# Designing a nanobody against a bacterial flavodoxin-like domain-containing protein

Target sequence: MKTAVIYYSRTGHSKRIAQAIGESLGVEPMNIKQKPKLSDVDLLFVVGGIYGGKSSPDLQSYMINVKNDQVNKAALVTSCMSKNTKQNEIRIVMKLNGIDVAEEEFICQGNFLFFGKGHPSDEDVNNAVAFANRMLAKQSMS

Starting nanobody, numbered sequentially rather than by an antibody scheme: QVQLQESGGGLVQAGGSLRLSCAASGNDFRLRFMGWYRQAPGKEREFVAAISTGGNTEYADSVKGRFTISRDNAKNTVYLQMNSLKPEDTAVYYCASIFGSYWGQGTQVTVSS

Structure prediction before any mutation:
């Protein structure tokens, strides 16, 4: 079972979540801006934020080229909160590239009472790690 | 510069069929993933169907089995065949690149009961 964690982070929120997931899974999270190569990945975690209702252009450009001969299954981890805080377009493109994307998506709640200025809470980070471990367990039982 | 133009909308009775077309002028890597979205009055815009240049497709659950997306790469055109239409399919239908960089102006589809 080979797992990988990739992220894009403008504000550090997605990076913090990706680092916590990576530590729990024993893998180093990879910043997509470094254009990491993926090979033989059984389960990929894609950690990203939503900016203006969309995933970032950098993440979009990277994900266009990730195909099912590199990655078997993926799960999405979304690092910011709003009415439209889903990585919908990333999901569609990955599916069109033949990747099996988990229906459950983790959405970090954040602490909006501080007007979006803080890091994700420790509870949000812990919940993201719990989500990642549940996805890994489901993959192992298949 | 890419422009998208929809056509084929109109009024149809429930159970009927329509075929939408989306012609793209220009070329851009973002046209590799094209799709249809729709927006009914008072509702948020929603995903309908998507297609890659390789012919792989995705559909919203509400249209699976009734709608078929296709494309002709040589004509730079994407199609949406809509069968078994229901009044709840009434909306403005937009052709778009999946990441939202390019949008058509929309074409009205009205399904009467």
């Amino acid at each position: 079972m080979k797992t990988a964690v990739i992220y894009y982070s403008r504000t550090g929120h997605s990076k913090r979540i990706a680092q916590a997931i990576g530590e729990s899974l024993g893998v180093e999270p990879m910043n997509i801006k470094q254009k990491p190569k993926l090979s033989d990945v059984d389960l990929l975690f894609v950690v990203g934020g939503i900016y203006g209702g969309k995933s970032s252009p950098d993440l979009q450009s990277y994900m266009i080229n990730v195909k099912n001969d590199q990655v078997n299954k993926a799960a999405l981890v979304t690092s910011c909160m709003s009415k439209n805080t889903k990585q919908n377009e990333i999901r569609i493109v990955m599916k069109l590239n033949g990747i099996d994307v988990a229906e459950e998506e983790f959405i970090c709640q954040g602490n909006f009472l501080f007007f979006g200025k803080g890091h994700p809470s420790d509870e949000d980070v812990n919940n993201a790690v719990a989500f990642a471990n549940r996805m890994l367990a489901k993959q192992s039982m298949s | 510069q890419v422009q998208l133009q929809e056509s084929g909308g109109g009024l149809v009775q429930a159970g009927g069929s329509l075929r939408l077309s989306c012609a793209a002028s220009g070329n851009d890597f973002r046209l590799r993933f094209m799709g249809w979205y729709r927006q009914a009055p008072g509702k948020e815009r929603e995903f309908v169907a998507a297609i890659s240049t390789g012919g792989n497709t995705e559909y919203a659950d509400s249209v699976k089995g009734r709608f078929t997306i296709s494309r002709d790469n040589a004509k730079n055109t994407v199609y949406l065949q809509m069968n078994s239409l229901k009044p709840e399919d009434t909306a403005v239908y937009y052709c778009a690149s999946i990441f939202g960089s390019y949008w058509g102006q929309g074409t009205q589809v009205t399904v009467s009961s």

All structures and effects on binding are computed, and none has been tested experimentally.

## R to K at position 32, F to L at 33, N to S at 56

In the starting design, our initial reference, binder R32 hydrogen-bonds to target N65, and F33 rests against target I64, V93, L96 and N97. Binder N56 touches target L96 and hydrogen-bonds to its backbone. The mutant comes out far behind in the prediction. It has no reliable pose, and the three mutations cannot be judged separately.

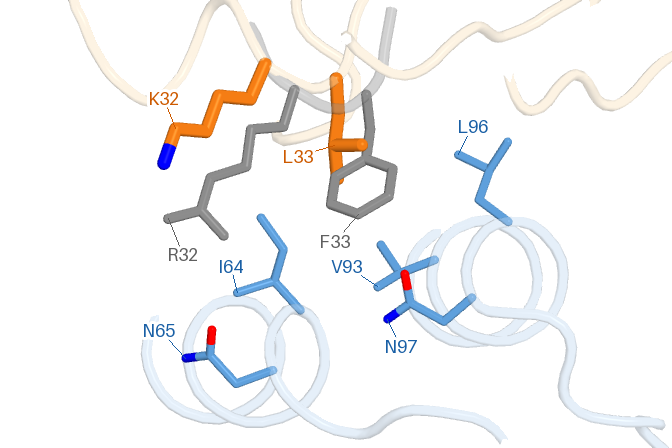
F to L at 33 and R to K at 32, with old side chains gray, new ones orange, and target I64, N65, V93, L96 and N97 blue. These views use one predicted model apiece and draw its polar contacts as dashes; the description keeps to bonds found in a majority of the models.

## F to N at position 99

Binder F99, in CDR3, lies against target Q60, I64, E89, I90 and V93. Its replacement ranks worse. The small, polar asparagine only grazes the surface, and neighboring I98 loses its contacts too, suggesting that the loop sits less snugly.

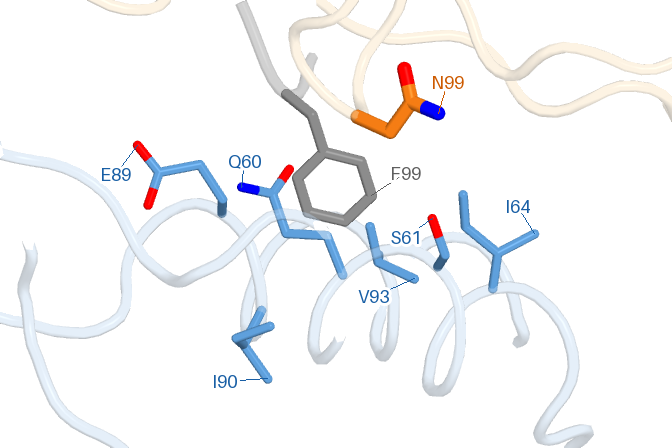
F to N at 99, near target Q60, I64, E89, I90 and V93.

## F to Y at position 33, T to S at 57, F to P at 99

Binder F33 covers the patch around target V93, T57 skims target L96, and F99 reaches from target Q60 to V93. This combination is predicted to be advantageous and becomes the reference.

Y33 keeps the ring's packing and adds hydrogen bonds to target K67 and N97, as suits a greasy patch with a polar rim. S57 remains peripheral. P99 touches only target Q60 and I64, but binder G100 and S101 gain hydrogen bonds to Q60, perhaps because proline reshapes the loop. Binder F29, R32 and I98 each give up some contact. No single mutation can take the credit.

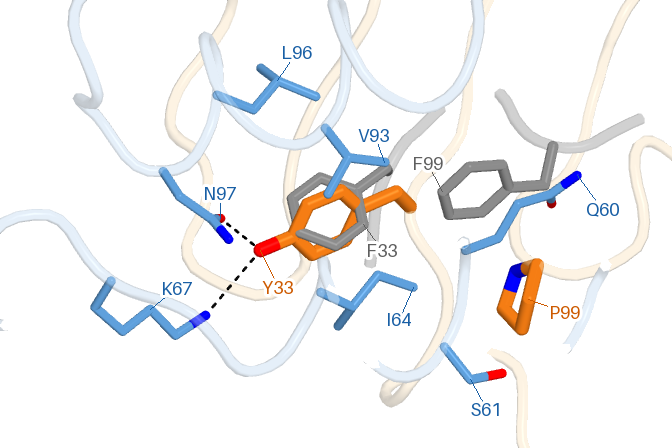
F to Y at 33 and F to P at 99, with target Q60, I64, K67, V93 and N97.

## P to T at position 99, S to A at 101

Binder P99 touches target Q60 and I64, while S101 meets target K54 and hydrogen-bonds to Q60 and E89. The mutant falls behind in the prediction. T99 makes only glancing contact, A101 has no steady partner, and the backbone bond from binder G100 to target Q60 disappears. Losing either proline's rigidity or serine's hydroxyl could be responsible.

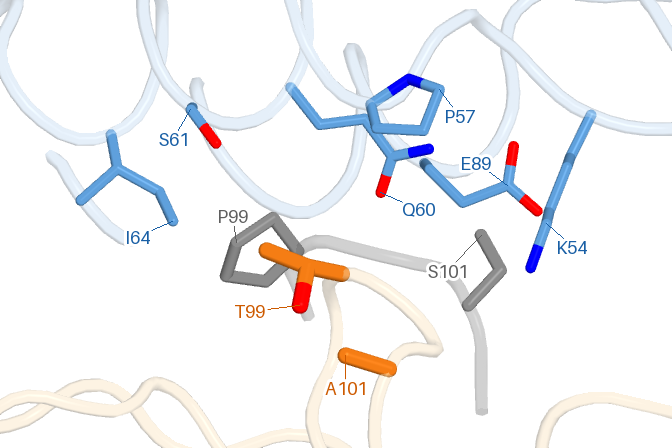
P to T at 99 and S to A at 101, near target K54, Q60, I64 and E89.

## Y to K at position 33, I to L at 51

Binder Y33 both packs and hydrogen-bonds around target N97, whereas I51 hardly reaches target L96. The pair is predicted to be severely damaging, and no dependable pose emerges. Lysine may fit poorly on nonpolar surface beside target K67, though the mutation at 51 could also contribute.

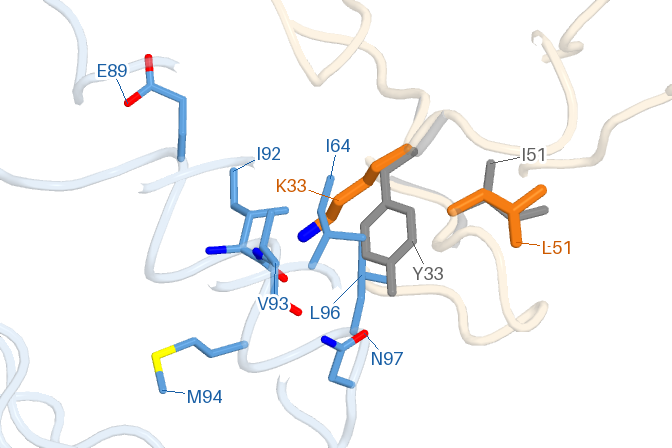
Y to K at 33 and I to L at 51, overlaid on the reference pose near target I64, V93, L96 and N97.

## E to L at position 58, I to F at 98

Binder E58 lies along target K95 and L96, and I98 touches target V93. The mutant is superior by the score, so both mutations enter the reference. L58 keeps those neighbors and adds target I92, while F98 leans on target E89. Leucine plausibly suits this helix face, including the hydrocarbon stem of K95, although its effect is not separated from that of F98.

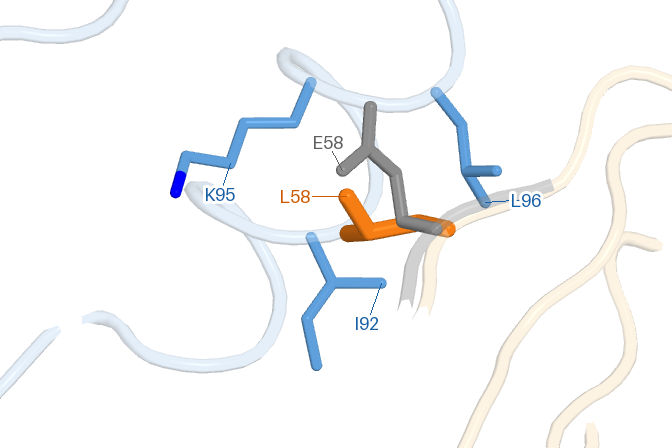
E to L at 58, against target I92, K95 and L96.

## Y to N at position 33, S to G at 101

Binder Y33 spans target I64, V93, L96 and N97 and bonds to K67 and N97. Binder S101 touches target K54 and bonds to Q60 and E89. This mutant ranks much worse. N33 retains only target L96, and G101 scarcely touches anything. Binder S52 gains contact with L96, but that probably cannot offset losses at both sites.

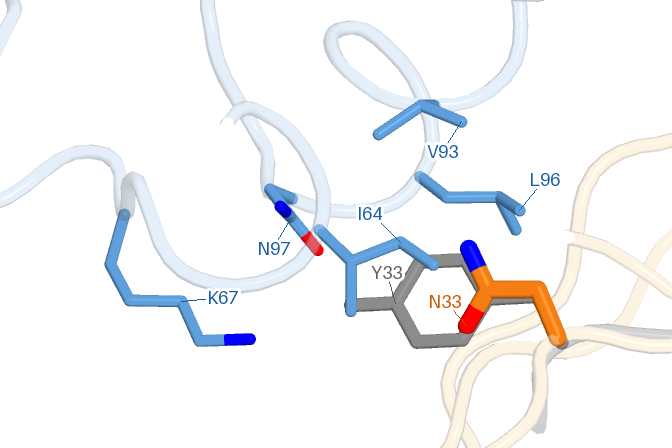
Y to N at 33, with target I64, K67, V93, L96 and N97.

## A to L at position 50, S to L at 101

Binder A50 touches target L96, and S101 bonds to target Q60 and E89. The prediction puts the double mutant far behind. L50 reaches target I92, V93 and L96, while L101 lies against target K54 and E89 without serine's hydrogen bonds. Crowding at 50 or the lost bonds may outweigh the extra nonpolar contact.

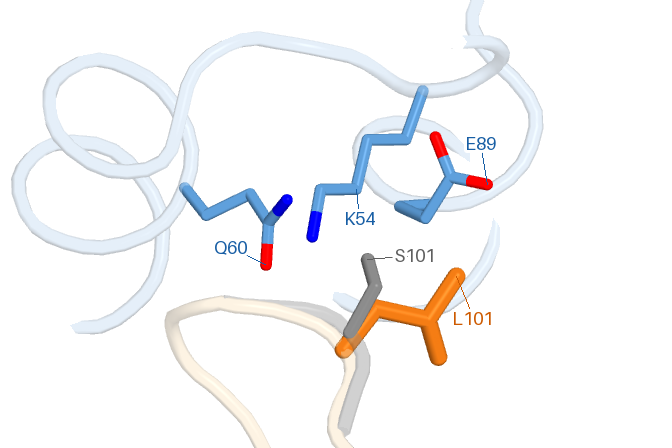
S to L at 101, beside target K54, Q60 and E89.

## S to T at position 52

Binder S52, in CDR2, just brushes target L96. The mutation is predicted to be highly damaging, leaving no trustworthy pose. Serine's slight contact does not explain this; one possibility is that the loop has little room for an added methyl group.

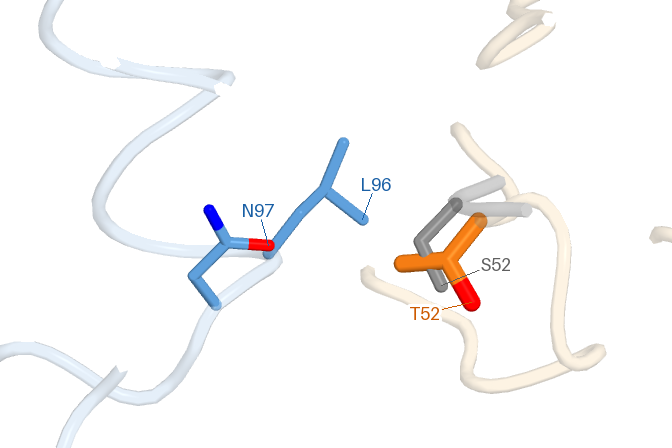
S to T at 52, near target L96 and N97.

## S to P at position 52

The same binder serine, at the edge of target L96, now becomes proline. The mutant ranks worse. P52 packs against L96, and binder S101 gains a backbone bond to target Q60, so the contacts do not explain the decline. CDR2 may depend on serine for its shape.

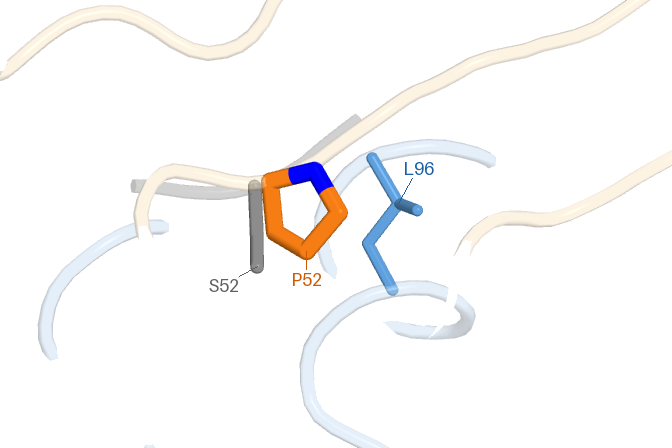
S to P at 52, beside target L96.

## S to Y at position 52, G to E at 100

Binder S52 skims target L96, and the backbone of G100 bonds to target K54 and Q60. The mutant is markedly inferior by the score and cannot be placed with confidence. Bulk at 52 or a negative charge near target E89 might be the cause.

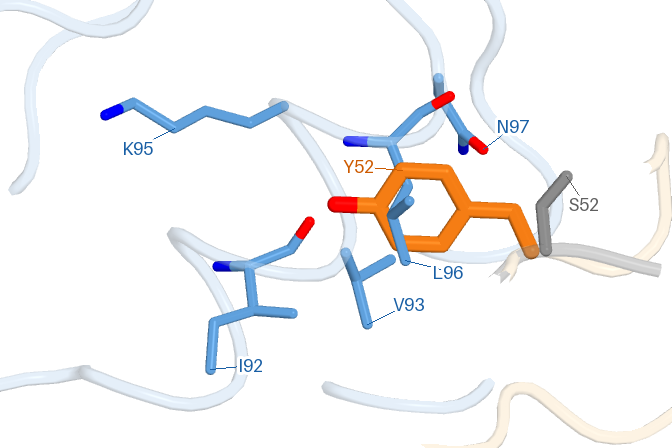
S to Y at 52, overlaid on the reference pose near target I92, V93, K95, L96 and N97.

## Y to E at position 33, S to P at 101

Binder Y33 bonds to target K67 and N97, and S101 to target Q60 and E89. Together the mutations rank far worse, with no settled pose. Glutamate would put charge on the nonpolar patch that the ring covered, and proline cannot donate hydrogen bonds; either might matter.

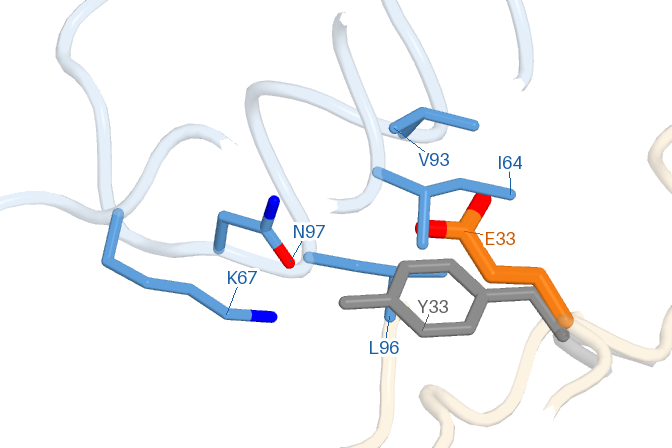
Y to E at 33, overlaid on the reference pose with target I64, K67, V93, L96 and N97.

## G to L at position 100

Binder G100 holds target K54 and Q60 through backbone hydrogen bonds. Leucine comes out ahead in the prediction and joins the reference.

L100 keeps the bond to Q60, loses the one to K54 and packs against target E89. Binder F98 now also reaches target I92 and V93, and P99 shifts from target I64 toward P57. Binder A50 and S101 lose contact. The likely benefit is a better-seated CDR3, with the ring of F98 on nonpolar surface.

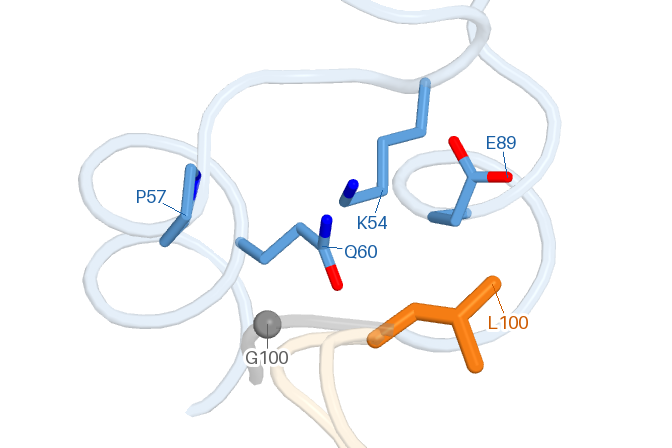
G to L at 100, among target K54, P57, Q60 and E89.

## Y to H at position 33, S to V at 52, L to H at 100

Binder Y33 covers the patch around target V93, S52 borders target L96, and L100 engages target Q60 and E89. The mutant trails by a wide predicted margin and lacks a reliable pose. Valine branches like the threonine tried at 52, but either histidine could also be at fault.

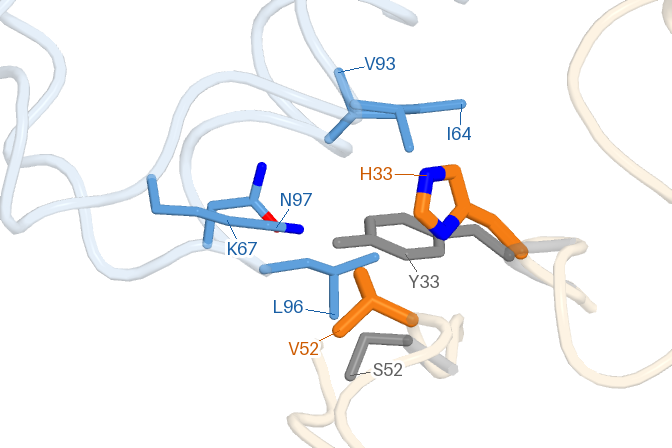
Y to H at 33 and S to V at 52, overlaid on the reference pose near target I64, K67, V93, L96 and N97.

## S to T at position 52, P to G at 99

Binder S52 grazes target L96, and P99 rests on target P57, Q60 and S61. This pair ranks much worse. T52 packs against L96 and G99 makes backbone bonds to Q60 and S61, but binder N56 loses its bond to L96 and L100 loses its contacts. Threonine was already unfavorable alone, so glycine's share is unclear.

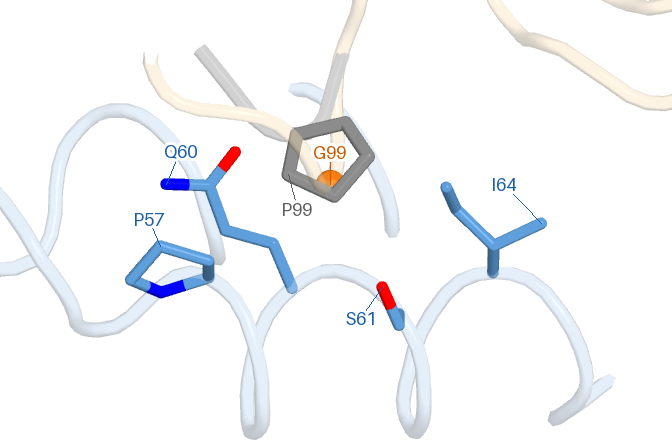
P to G at 99, with target P57, Q60, S61 and I64.

## S to T at position 57, P to D at 99

Binder S57 hardly meets target L96, while P99 sits on target P57, Q60 and S61. The result is predicted to be strongly damaging. T57, the starting residue, stays peripheral. D99 touches target I64 instead, and binder L100 loses its backbone bond to target Q60. The loss of proline's constraint on the loop seems the likelier cause.

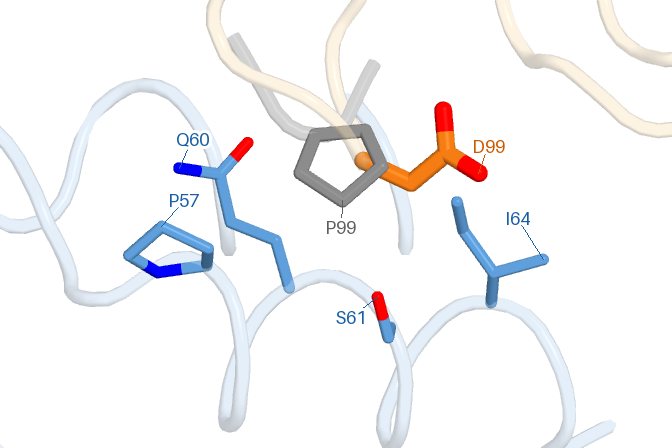
P to D at 99, near target P57, Q60, S61 and I64.

## S to N at position 101

In the current reference, binder S101 has no steady target contact. The mutation is predicted to be tolerated, ranking about the same, and the reference keeps serine. N101 touches target P57, apparently too marginal a contact to matter.

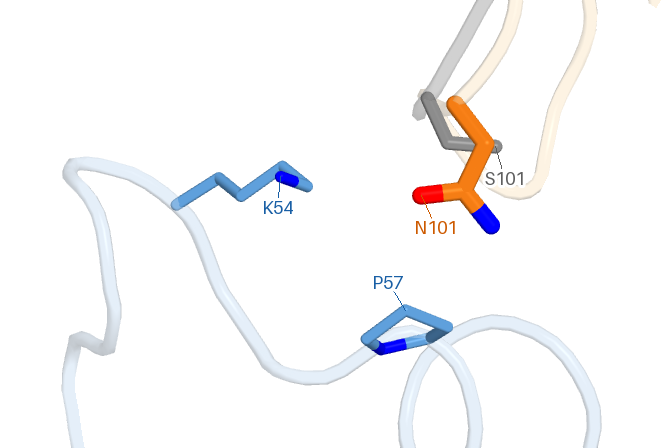
S to N at 101, near target K54 and P57.

## The final design and the target's preferences

The best design is the mutant that introduced L100, with sequence: QVQLQESGGGLVQAGGSLRLSCAASGNDFRLRYMGWYRQAPGKEREFVAAISTGGNSLYADSVKGRFTISRDNAKNTVYLQMNSLKPEDTAVYYCASFPLSYWGQGTQVTVSS

It carries Y33, S57, L58, F98, P99 and L100, ranks far better than the start, and has a confidently predicted interface.

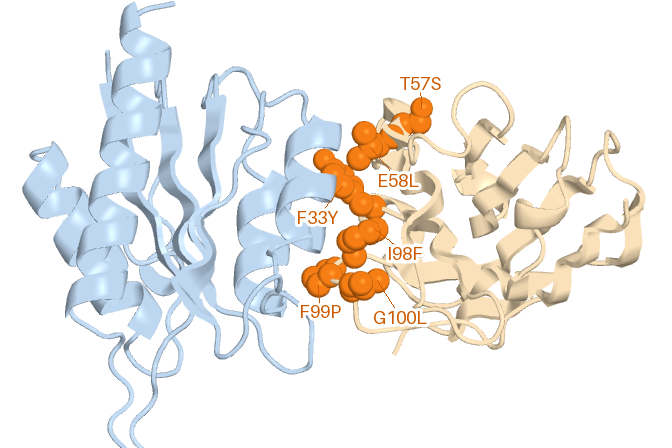
The final complex, with the target pale blue, the binder pale orange, and side chains that differ from the start as orange spheres.

The predictions favor nonpolar cover for the target's I92, V93 and L96 helix face, supplied by binder F47, L58 and F98. At binder position 33 they favor tyrosine, whose ring packs against target I64, V93 and L96 while its hydroxyl can reach K67 and N97. Binder N56 adds a hydrogen bond to the backbone of target L96. In CDR3, the preferred pairing is a rigid proline at 99, against target P57, Q60 and S61, and leucine at 100, against target E89 with its backbone bonded to Q60.

The predictions disfavor replacing binder S52, despite its slight contact, and putting small polar or flexible residues at 99. Every mutant that replaced Y33 also ranks far worse, though each carried other mutations. Once L100 is present, position 101 accepts serine or asparagine. Added contact alone is a poor guide, since mutants with extra packing at 50 or 52 still fall behind in the prediction.